The target is thioredoxin.

Target sequence: MSSTVELTKENFDQTVTENEFVLIDFWASWCGPCRQFAPVYEKAAEENPDLVFGKIDTEAQPELAQAFGIQSIPTLMIVRDQVAVFAQPGALPEAALTDVIGQARKLDMDEVRKSVAEQQAQQGE

Starting minibinder sequence: DYRLSFRIFLLRFQFQLIQLRQRGDPREARRMLRRFNRLYAPFKRLHDSGELTEAQFREFARRADAILARMQARLRELEAAAAQ

Folding the sequences together gives this model.
Amino acid sequence: MSSTVELTKENFDQTVTENEFVLIDFWASWCGPCRQFAPVYEKAAEENPDLVFGKIDTEAQPELAQAFGIQSIPTLMIVRDQVAVFAQPGALPEAALTDVIGQARKLDMDEVRKSVAEQQAQQGE
Amino acid sequence: DYRLSFRIFLLRFQFQLIQLRQRGDPREARRMLRRFNRLYAPFKRLHDSGELTEAQFREFARRADAILARMQARLRELEAAAAQ
């Protein structure tokens, strides 16, 4: 049973506004690397129950995928406090996903929000 | 729903700015700027026509303008690097 959440046009806005830390996996069933990434993503979801692990099936949600301009799959996005803080095309190995999650948790979101509002580069890339 | 459309617009271009800052060239940056302007124009027209209130548009416009400024600054950096 999956610990992940299917994201749709109907629930996307509510999901990212009601949750402070949302990961998004853009995927499709025909995509071999997506199928290889899926168990890595689902294990991370089980290990991080405090975070929301969303999935956008680009075949079931073509309008949503098109609106994001997704050019390759899988693609991982992390949204914290409605700000995109991480974006990488390609399947991540487990160690890399664990590291990215750890780094995203350490972000000073007061500083990130200030940088977005003031058009300043985020410190500590 | 224009609220969802604004949110996806902002997230999309924040995502693309992250990728452009990590890796990119001037042609990619120019292409992203053209796409930004093309996709933003309908929202601006709704505001200019009065179909959106100032309150509905203002916060998204502020955030969109910030992203645009960052993309333009990155393009200038990429153009300078390419000239060297």
């Amino acid at each position: 049973m999956s610990s992940t959440v299917e994201l749709t046009k109907e629930n996307f806005d509510q999901t990212v506004t009601e949750n402070e830390f949302v990961l998004i996996d853009f995927w499709a069933s025909w995509c071999g690397p997506c199928r290889q990434f899926a168990p890595v993503y689902e294990k991370a979801a089980e290990e991080n129950p405090d975070l929301v692990f969303g999935k956008i099936d680009t075949e079931a949600q073509p309008e949503l995928a098109q609106a994001f301009g997704i050019q390759s799959i899988p693609t991982l996005m992390i949204v914290r406090d409605q700000v995109a803080v991480f974006a990488q095309p390609g399947a991540l190995p487990e160690a890399a996903l664990t590291d990215v999650i750890g780094q995203a948790r350490k972000l000073d979101m007061d500083e990130v929000r200030k940088s977005v509002a003031e058009q300043q580069a985020q410190q500590g890339e | 729903d224009y609220r969802l459309s604004f949110r996806i617009f902002l997230l999309r271009f924040q995502f693309q700015l992250i990728q452009l800052r990590q890796r990119g060239d001037p042609r990619e940056a120019r292409r992203m700027l053209r796409r930004f302007n093309r996709l933003y124009a309908p929202f601006k027209r709704l505001h200019d026509s009065g179909e959106l209130t100032e309150a509905q548009f203002r916060e998204f416009a502020r955030r969109a303008d910030a992203i645009l400024a960052r993309m333009q600054a990155r393009l200038r950096e990429l153009e300078a690097a390419a000239a060297q």

All structures and outcomes here are computed predictions, assessed at the binding interface, rather than measurements.

The first design substitutes F15M and A69Y. Binder Phe15, in helix 1, rests against target Met77 and Ala87, while Ala69, in helix 3, grazes target Gln119. Given these substitutions, the model expects greatly improved binding, and this design becomes the parent. Met15 keeps the same partners, Tyr69 remains peripheral, and binder Gln14 gains target Val83. Flexible methionine may fit better than a rigid ring, though its contribution is not isolated.

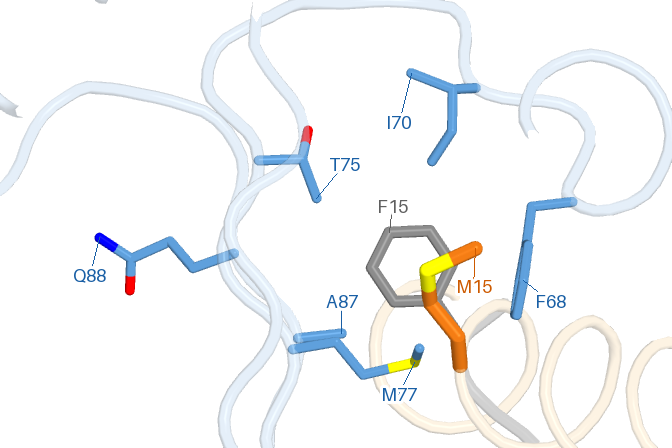
F15M, with the old side chain gray, the new one orange, and target residues including Ile70, Met77 and Ala87 blue. The close-ups each come from a single predicted structure, whose polar contacts are dashed; the discussion ignores those that don't recur across predictions.

Next come R12Q and A66S. Binder Arg12, in helix 1, hydrogen-bonds to the target's Ala67 backbone and lies against Phe68; Ala66, in helix 3, brushes target Val116, Gln119 and Gln120. Introducing the pair lowers predicted affinity, so the parent stays. Gln12 preserves arginine's contacts and Ser66 loses only a faint touch on Gln119, leaving the decline largely unexplained.

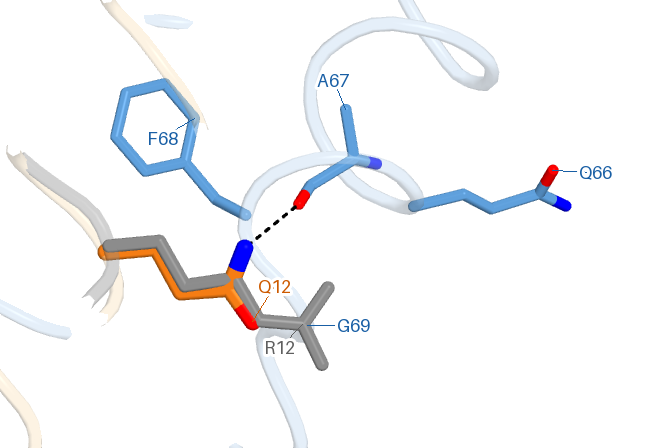
R12Q beside target Ala67 and Phe68.

R7N is paired with R62P. Binder Arg7, in helix 1, forms a salt bridge with target Asp13, hydrogen-bonds to Gln82 and leans on Phe12 and Val16; Arg62 meets target Gln120. When these enter the binder, predicted affinity falls sharply. Asn7 retains only a hydrogen bond to Asp13, and the Pro62 backbone bonds to Gln120. Losing arginine's charge and reach probably hurts, and proline may also strain helix 3.

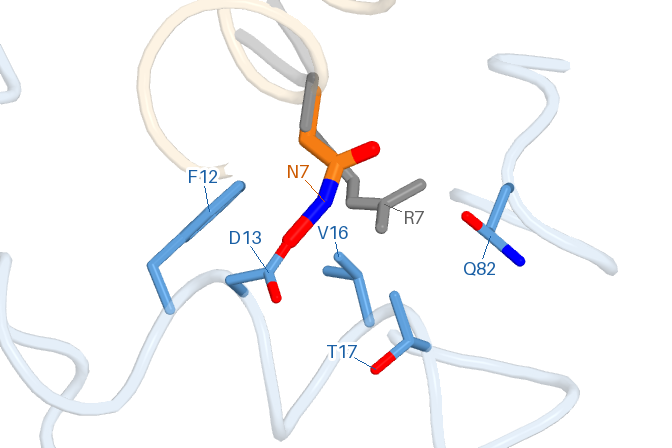
R7N near target Phe12, Asp13 and Gln82.

R7F replaces the same salt-bridging arginine, while D65N changes a helix 3 residue that skims target Gln123. There is reason to expect weaker binding from this pair. Phe7 sits against target Asp13, Thr17 and Gln82, and Asn65 grazes Gln120. The ring supplies bulk but neither the salt bridge nor the hydrogen bond, a likely cost.

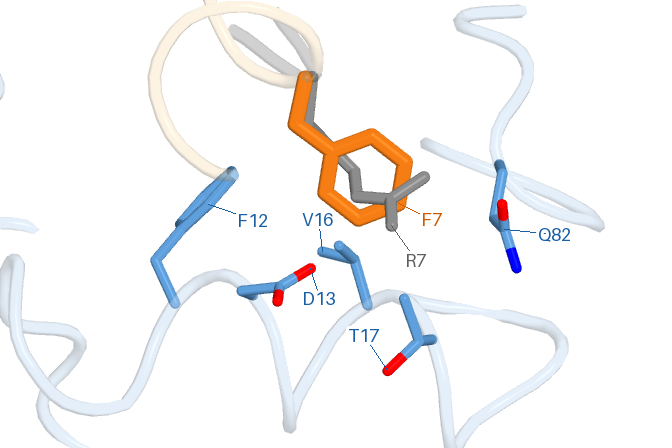
R7F near target Asp13, Thr17 and Gln82.

R7G removes the side chain that reaches target Asp13, and N37S alters a helix 2 position without a stable target partner. Given both, the model expects greatly diminished binding. The binder cannot be placed reliably, so its contacts are unknown. Glycine may both remove an anchor and loosen helix 1.

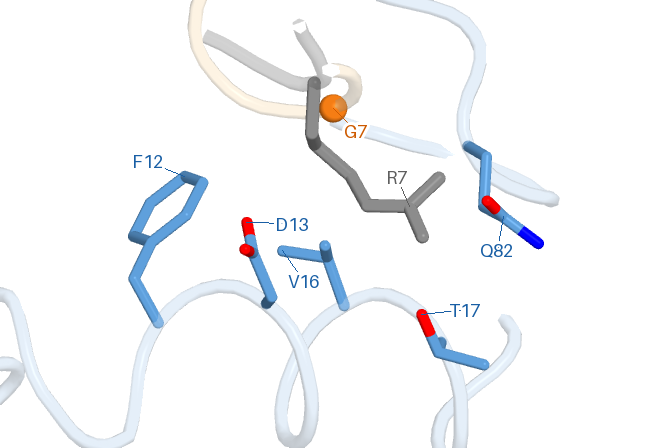
R7G with target Asp13, Val16 and Gln82.

The next design carries R12G and I18T. Binder Arg12 engages target Ala67 and Phe68, while Ile18, further along helix 1, covers the target strand at Ala84, Val85 and Phe86. Introducing them lowers predicted affinity substantially. Gly12 hardly reaches its partners, and Thr18 contacts target Ala87 instead. Smaller side chains plausibly bury less of this nonpolar surface, despite some packing gained elsewhere.

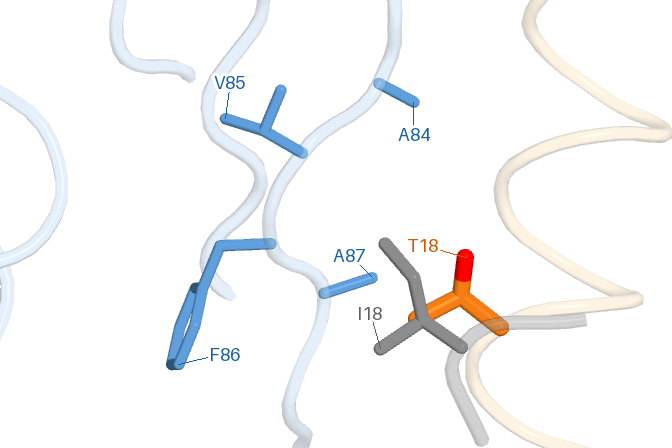
I18T beside target Ala84, Val85, Phe86 and Ala87.

L4F and I8K sit early in helix 1, where Leu4 touches target Lys9 and Phe12, and Ile8 meets target Leu64, Ala67 and Phe68. With these in the binder, modelled affinity falls. Phe4 has no consistent contact, and Lys8 trades Leu64 for Phe12. Lost packing at position 4 or a charge on a hydrophobic patch could be responsible.

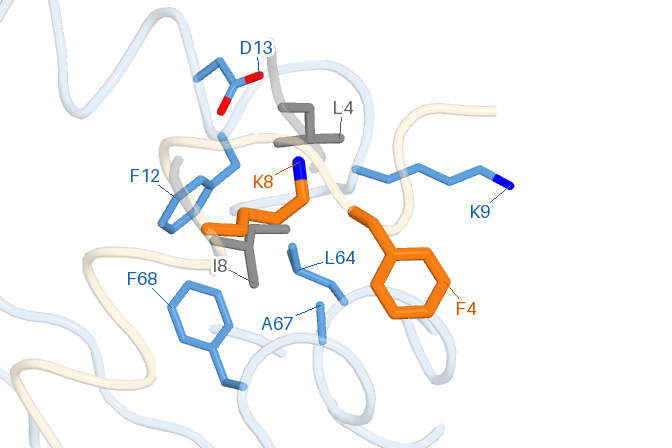
I8K and L4F with target Lys9, Phe12, Leu64 and Phe68.

I8F changes the isoleucine on that same patch, and A66E replaces the alanine lightly touching target Val116, Gln119 and Gln120. There is reason to expect much weaker binding. Phe8 adds target Phe12 to its partners, while binder Leu4 loses both Lys9 and Phe12. Glu66 hydrogen-bonds to the Val116 backbone. The larger ring may crowd Leu4 off the target.

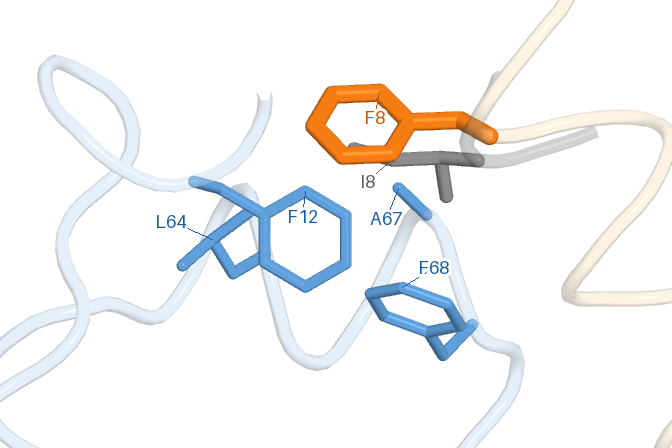
I8F among target Phe12, Leu64, Ala67 and Phe68.

R7K and L11H alter the binder's salt-bridging arginine and the leucine nestled among target Phe12, Phe68, Val79 and Ala84. Given this pair, the model expects severely diminished binding. No dependable binding arrangement emerges. Polar histidine probably suits the hydrophobic site poorly, and lysine may not reproduce arginine's hydrogen bonding.

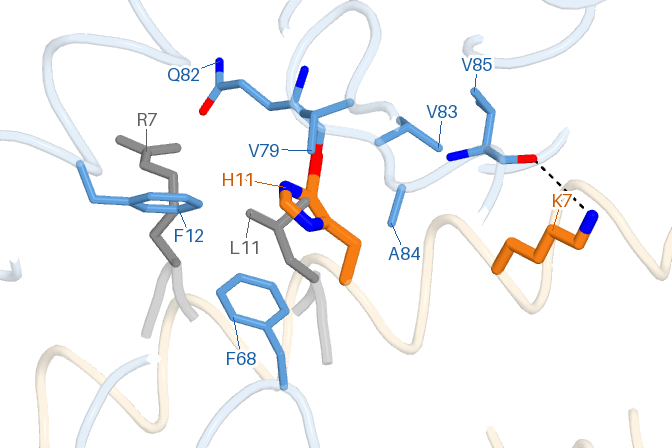
L11H and R7K with target Phe12, Phe68, Val79 and Gln82.

L11S changes that nestled leucine, alongside D65E at the binder's faint contact with target Gln123. Introducing them greatly lowers computed affinity. The binder docks differently, with Ser11 touching target Val83 and bonding to the Ala84 backbone, and Glu65 making no lasting contact. This suggests that leucine's nonpolar bulk helps seat the helix.

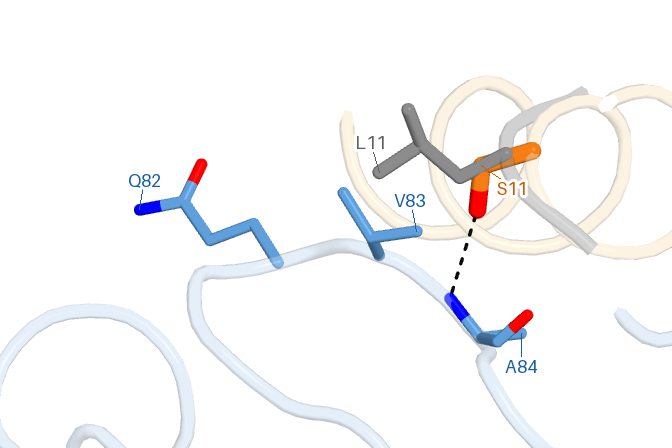
L11S near target Gln82, Val83 and Ala84, with the old binder overlaid on the new pose.

I18K comes with R62E. Binder Ile18 spans target Ala84 to Phe86, and Arg62 rests on target Gln120. When both go into the binder, predicted affinity falls steeply. Lys18 keeps only Val85, and Glu62 merely brushes target Gln123. As with threonine, poorer coverage of the strand is a plausible cause, although the charge reversal may contribute.

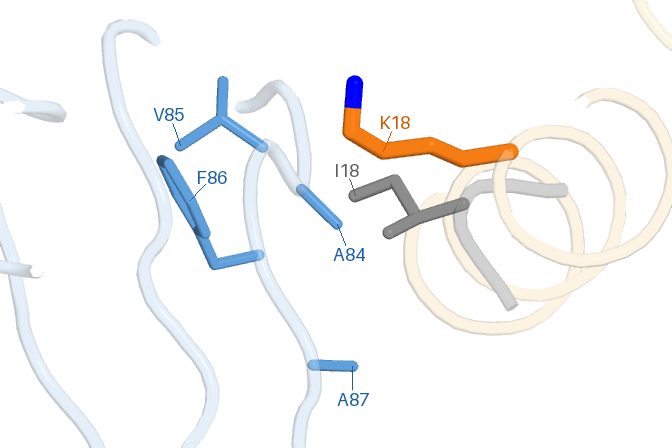
I18K beside target Ala84, Val85 and Phe86.

Q19M is combined with D65N. Binder Gln19, in helix 1, only skims target Ala87, Gln88 and Pro89, as Asp65 does target Gln123. There is reason to expect stronger binding, and both substitutions pass into the parent. Met19 settles against those strand residues, binder Met15 gains target Ile70, and binder Arg3 reaches target Asp13. Since Asn65 has no persistent contact, methionine's nonpolar packing is the likelier explanation, though it is not tested alone.

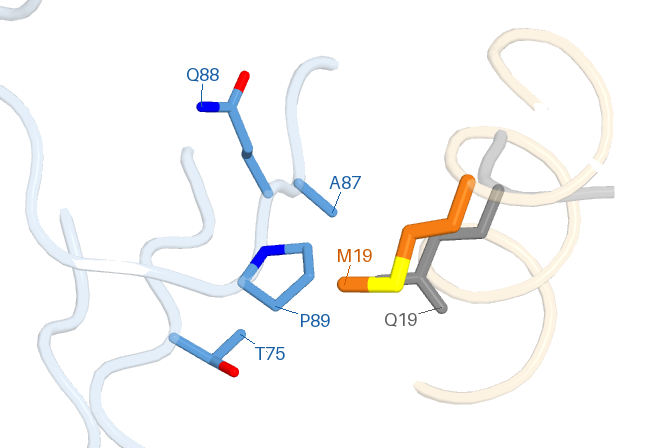
Q19M beside target Ala87, Gln88 and Pro89.

Q14E and A66E follow. Binder Gln14 touches target Val83 and hydrogen-bonds to the Ala84 backbone; Ala66 grazes target Val116 and Gln120. Given these substitutions, the model expects improved binding, making this the parent. Glu14 keeps glutamine's contacts. Glu66 meets target Ser115 and bonds to the Val116 backbone, binder Tyr69 and Arg70 close onto Val116, and Arg70 bonds to the target's Lys114 backbone. Closer engagement of helix 3 may explain the gain, although A66E does not rescue the earlier I8F design.

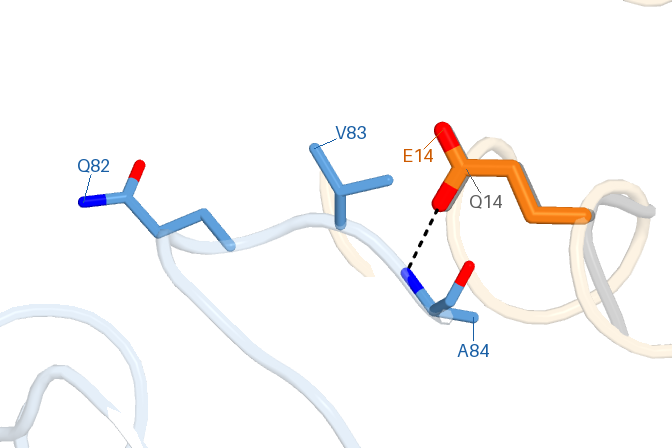
Q14E near target Gln82, Val83 and Ala84.

M15E and Q22M change binder Met15, which lies against target Ile70, Met77 and Ala87, and Gln22, which just reaches Ala87. Introducing them lowers predicted affinity drastically. The binder's placement is too uncertain to interpret, but burying a carboxylate among nonpolar side chains would probably be costly.

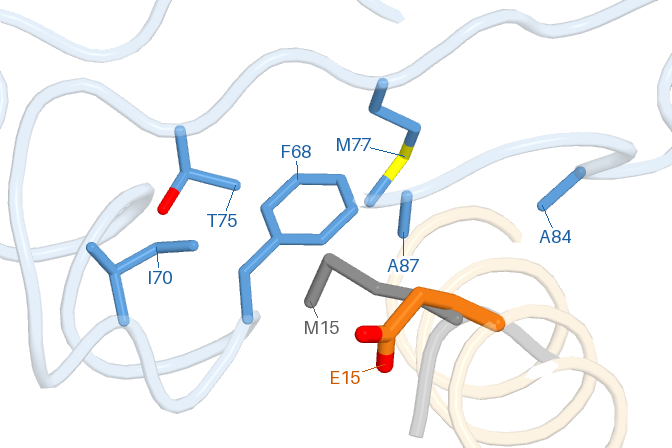
M15E with target Ile70, Met77 and Ala87.

R7Y accompanies I8L. Binder Arg7 engages target Phe12, Asp13 and Gln82, while Ile8 contacts target Leu64, Ala67 and Phe68. With these in the binder, modelled affinity falls sharply. Tyr7 still hydrogen-bonds to Gln82 but cannot form the salt bridge, Leu8 adds Phe12, and binder Glu66 and Arg70 lose their bonds to the target backbone. The missing charge may matter, as may leucine's different branching.

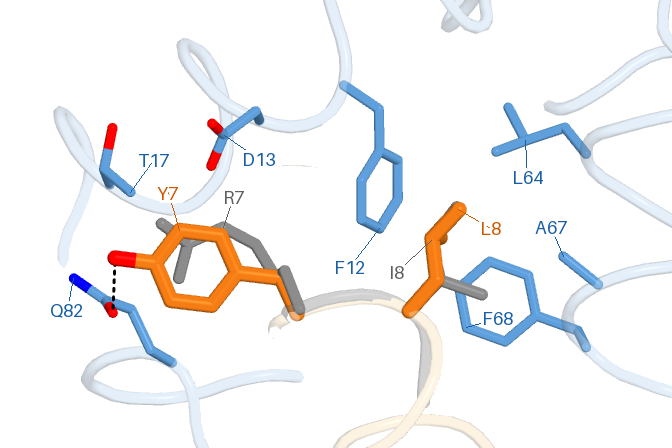
R7Y and I8L with target Phe12, Asp13, Phe68 and Gln82.

M15F and M19L replace the binder methionines that face target Ile70, Met77 and Ala87 to Pro89. There is reason to expect far weaker binding. Phe15 keeps its partners and adds target Thr75, Leu19 loses Gln88, and binder Ile18 loses target Ala84. The Glu66 and Arg70 hydrogen bonds also disappear. Less adaptable side chains may shift the binder, consistent with the first design's result.

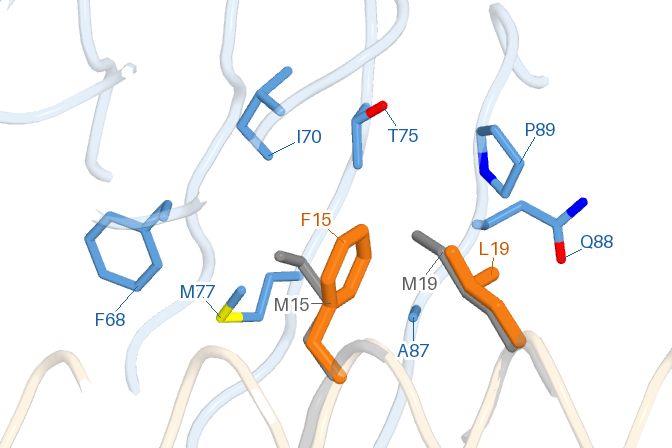
M15F and M19L with target Thr75, Met77, Ala87 and Pro89.

M19Q and E66A restore starting residues where the parent contacts target Ala87 to Pro89, and Ser115 and Val116, respectively. Given these reversions, the model expects diminished binding. Gln19 retains only Ala87, Ala66 scarcely reaches Val116, and binder Tyr69 and Arg70 release Val116, with the bond to target Lys114 also lost. Either loosened region could account for the decline.

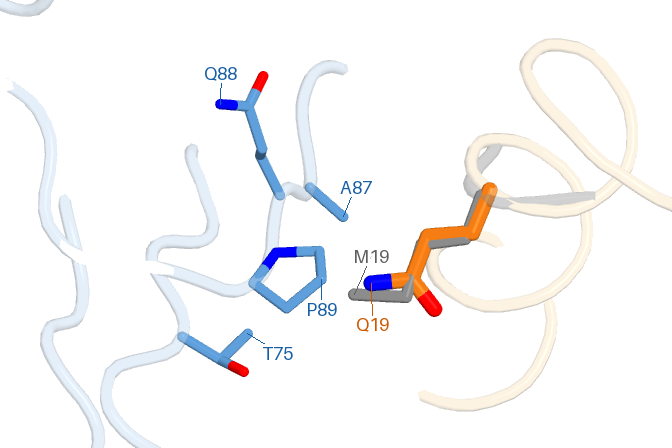
M19Q beside target Ala87, Gln88 and Pro89.

E14G and E66A remove the binder glutamates that hydrogen-bond to the target backbone at Ala84 and Val116. Introducing them lowers predicted affinity, and the parent stays. Gly14 only brushes Ala84. Ala66 lies against target Val116 and Gln119, but binder Tyr69 and Arg70 again lose their hold around Lys114 and Val116. This recurrence suggests that Glu66 helps position helix 3, though glycine may carry its own cost.

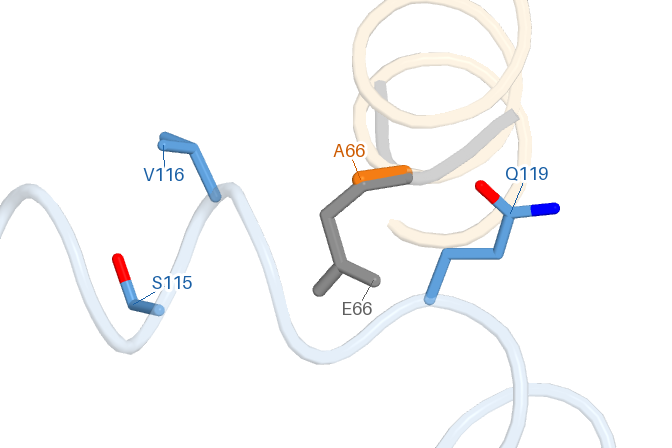
E66A near target Ser115, Val116 and Gln119.

The best design overall carries Q14E, F15M, Q19M, D65N, A66E and A69Y, and is predicted to bind far better than the starting minibinder.

Final sequence: DYRLSFRIFLLRFEMQLIMLRQRGDPREARRMLRRFNRLYAPFKRLHDSGELTEAQFREFARRANEILYRMQARLRELEAAAAQ

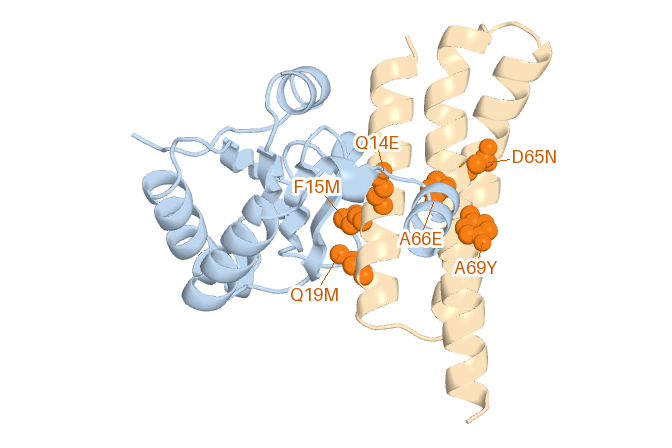
The final complex, with the target pale blue, the binder pale orange and side chains that differ from the start as orange spheres.

Against thioredoxin, the predictions favor an interface carried mainly by helix 1, although paired substitutions make each position's preference an inference. Binder Leu4, Ile8 and Leu11 supply aliphatic side chains for the patch around target Phe12 and Phe68. Flexible methionines at 15 and 19, with hydrophobic Ile18, cover target Met77 and the strand from Ala84 to Pro89.

Around this core, the predictions favor arginine at binder position 7 for target Asp13 and Gln82, arginine at 12 for the Ala67 backbone, and glutamate or glutamine at 14 for the Ala84 backbone. On helix 3, Glu66, Tyr69 and Arg70 add a hold on target Lys114 to Val116. They argue against replacing Arg7, placing aromatic rings at 4, 8 or 15, putting polar or charged side chains at 8, 11, 15 or 18, and introducing glycine or proline into the contacting helices.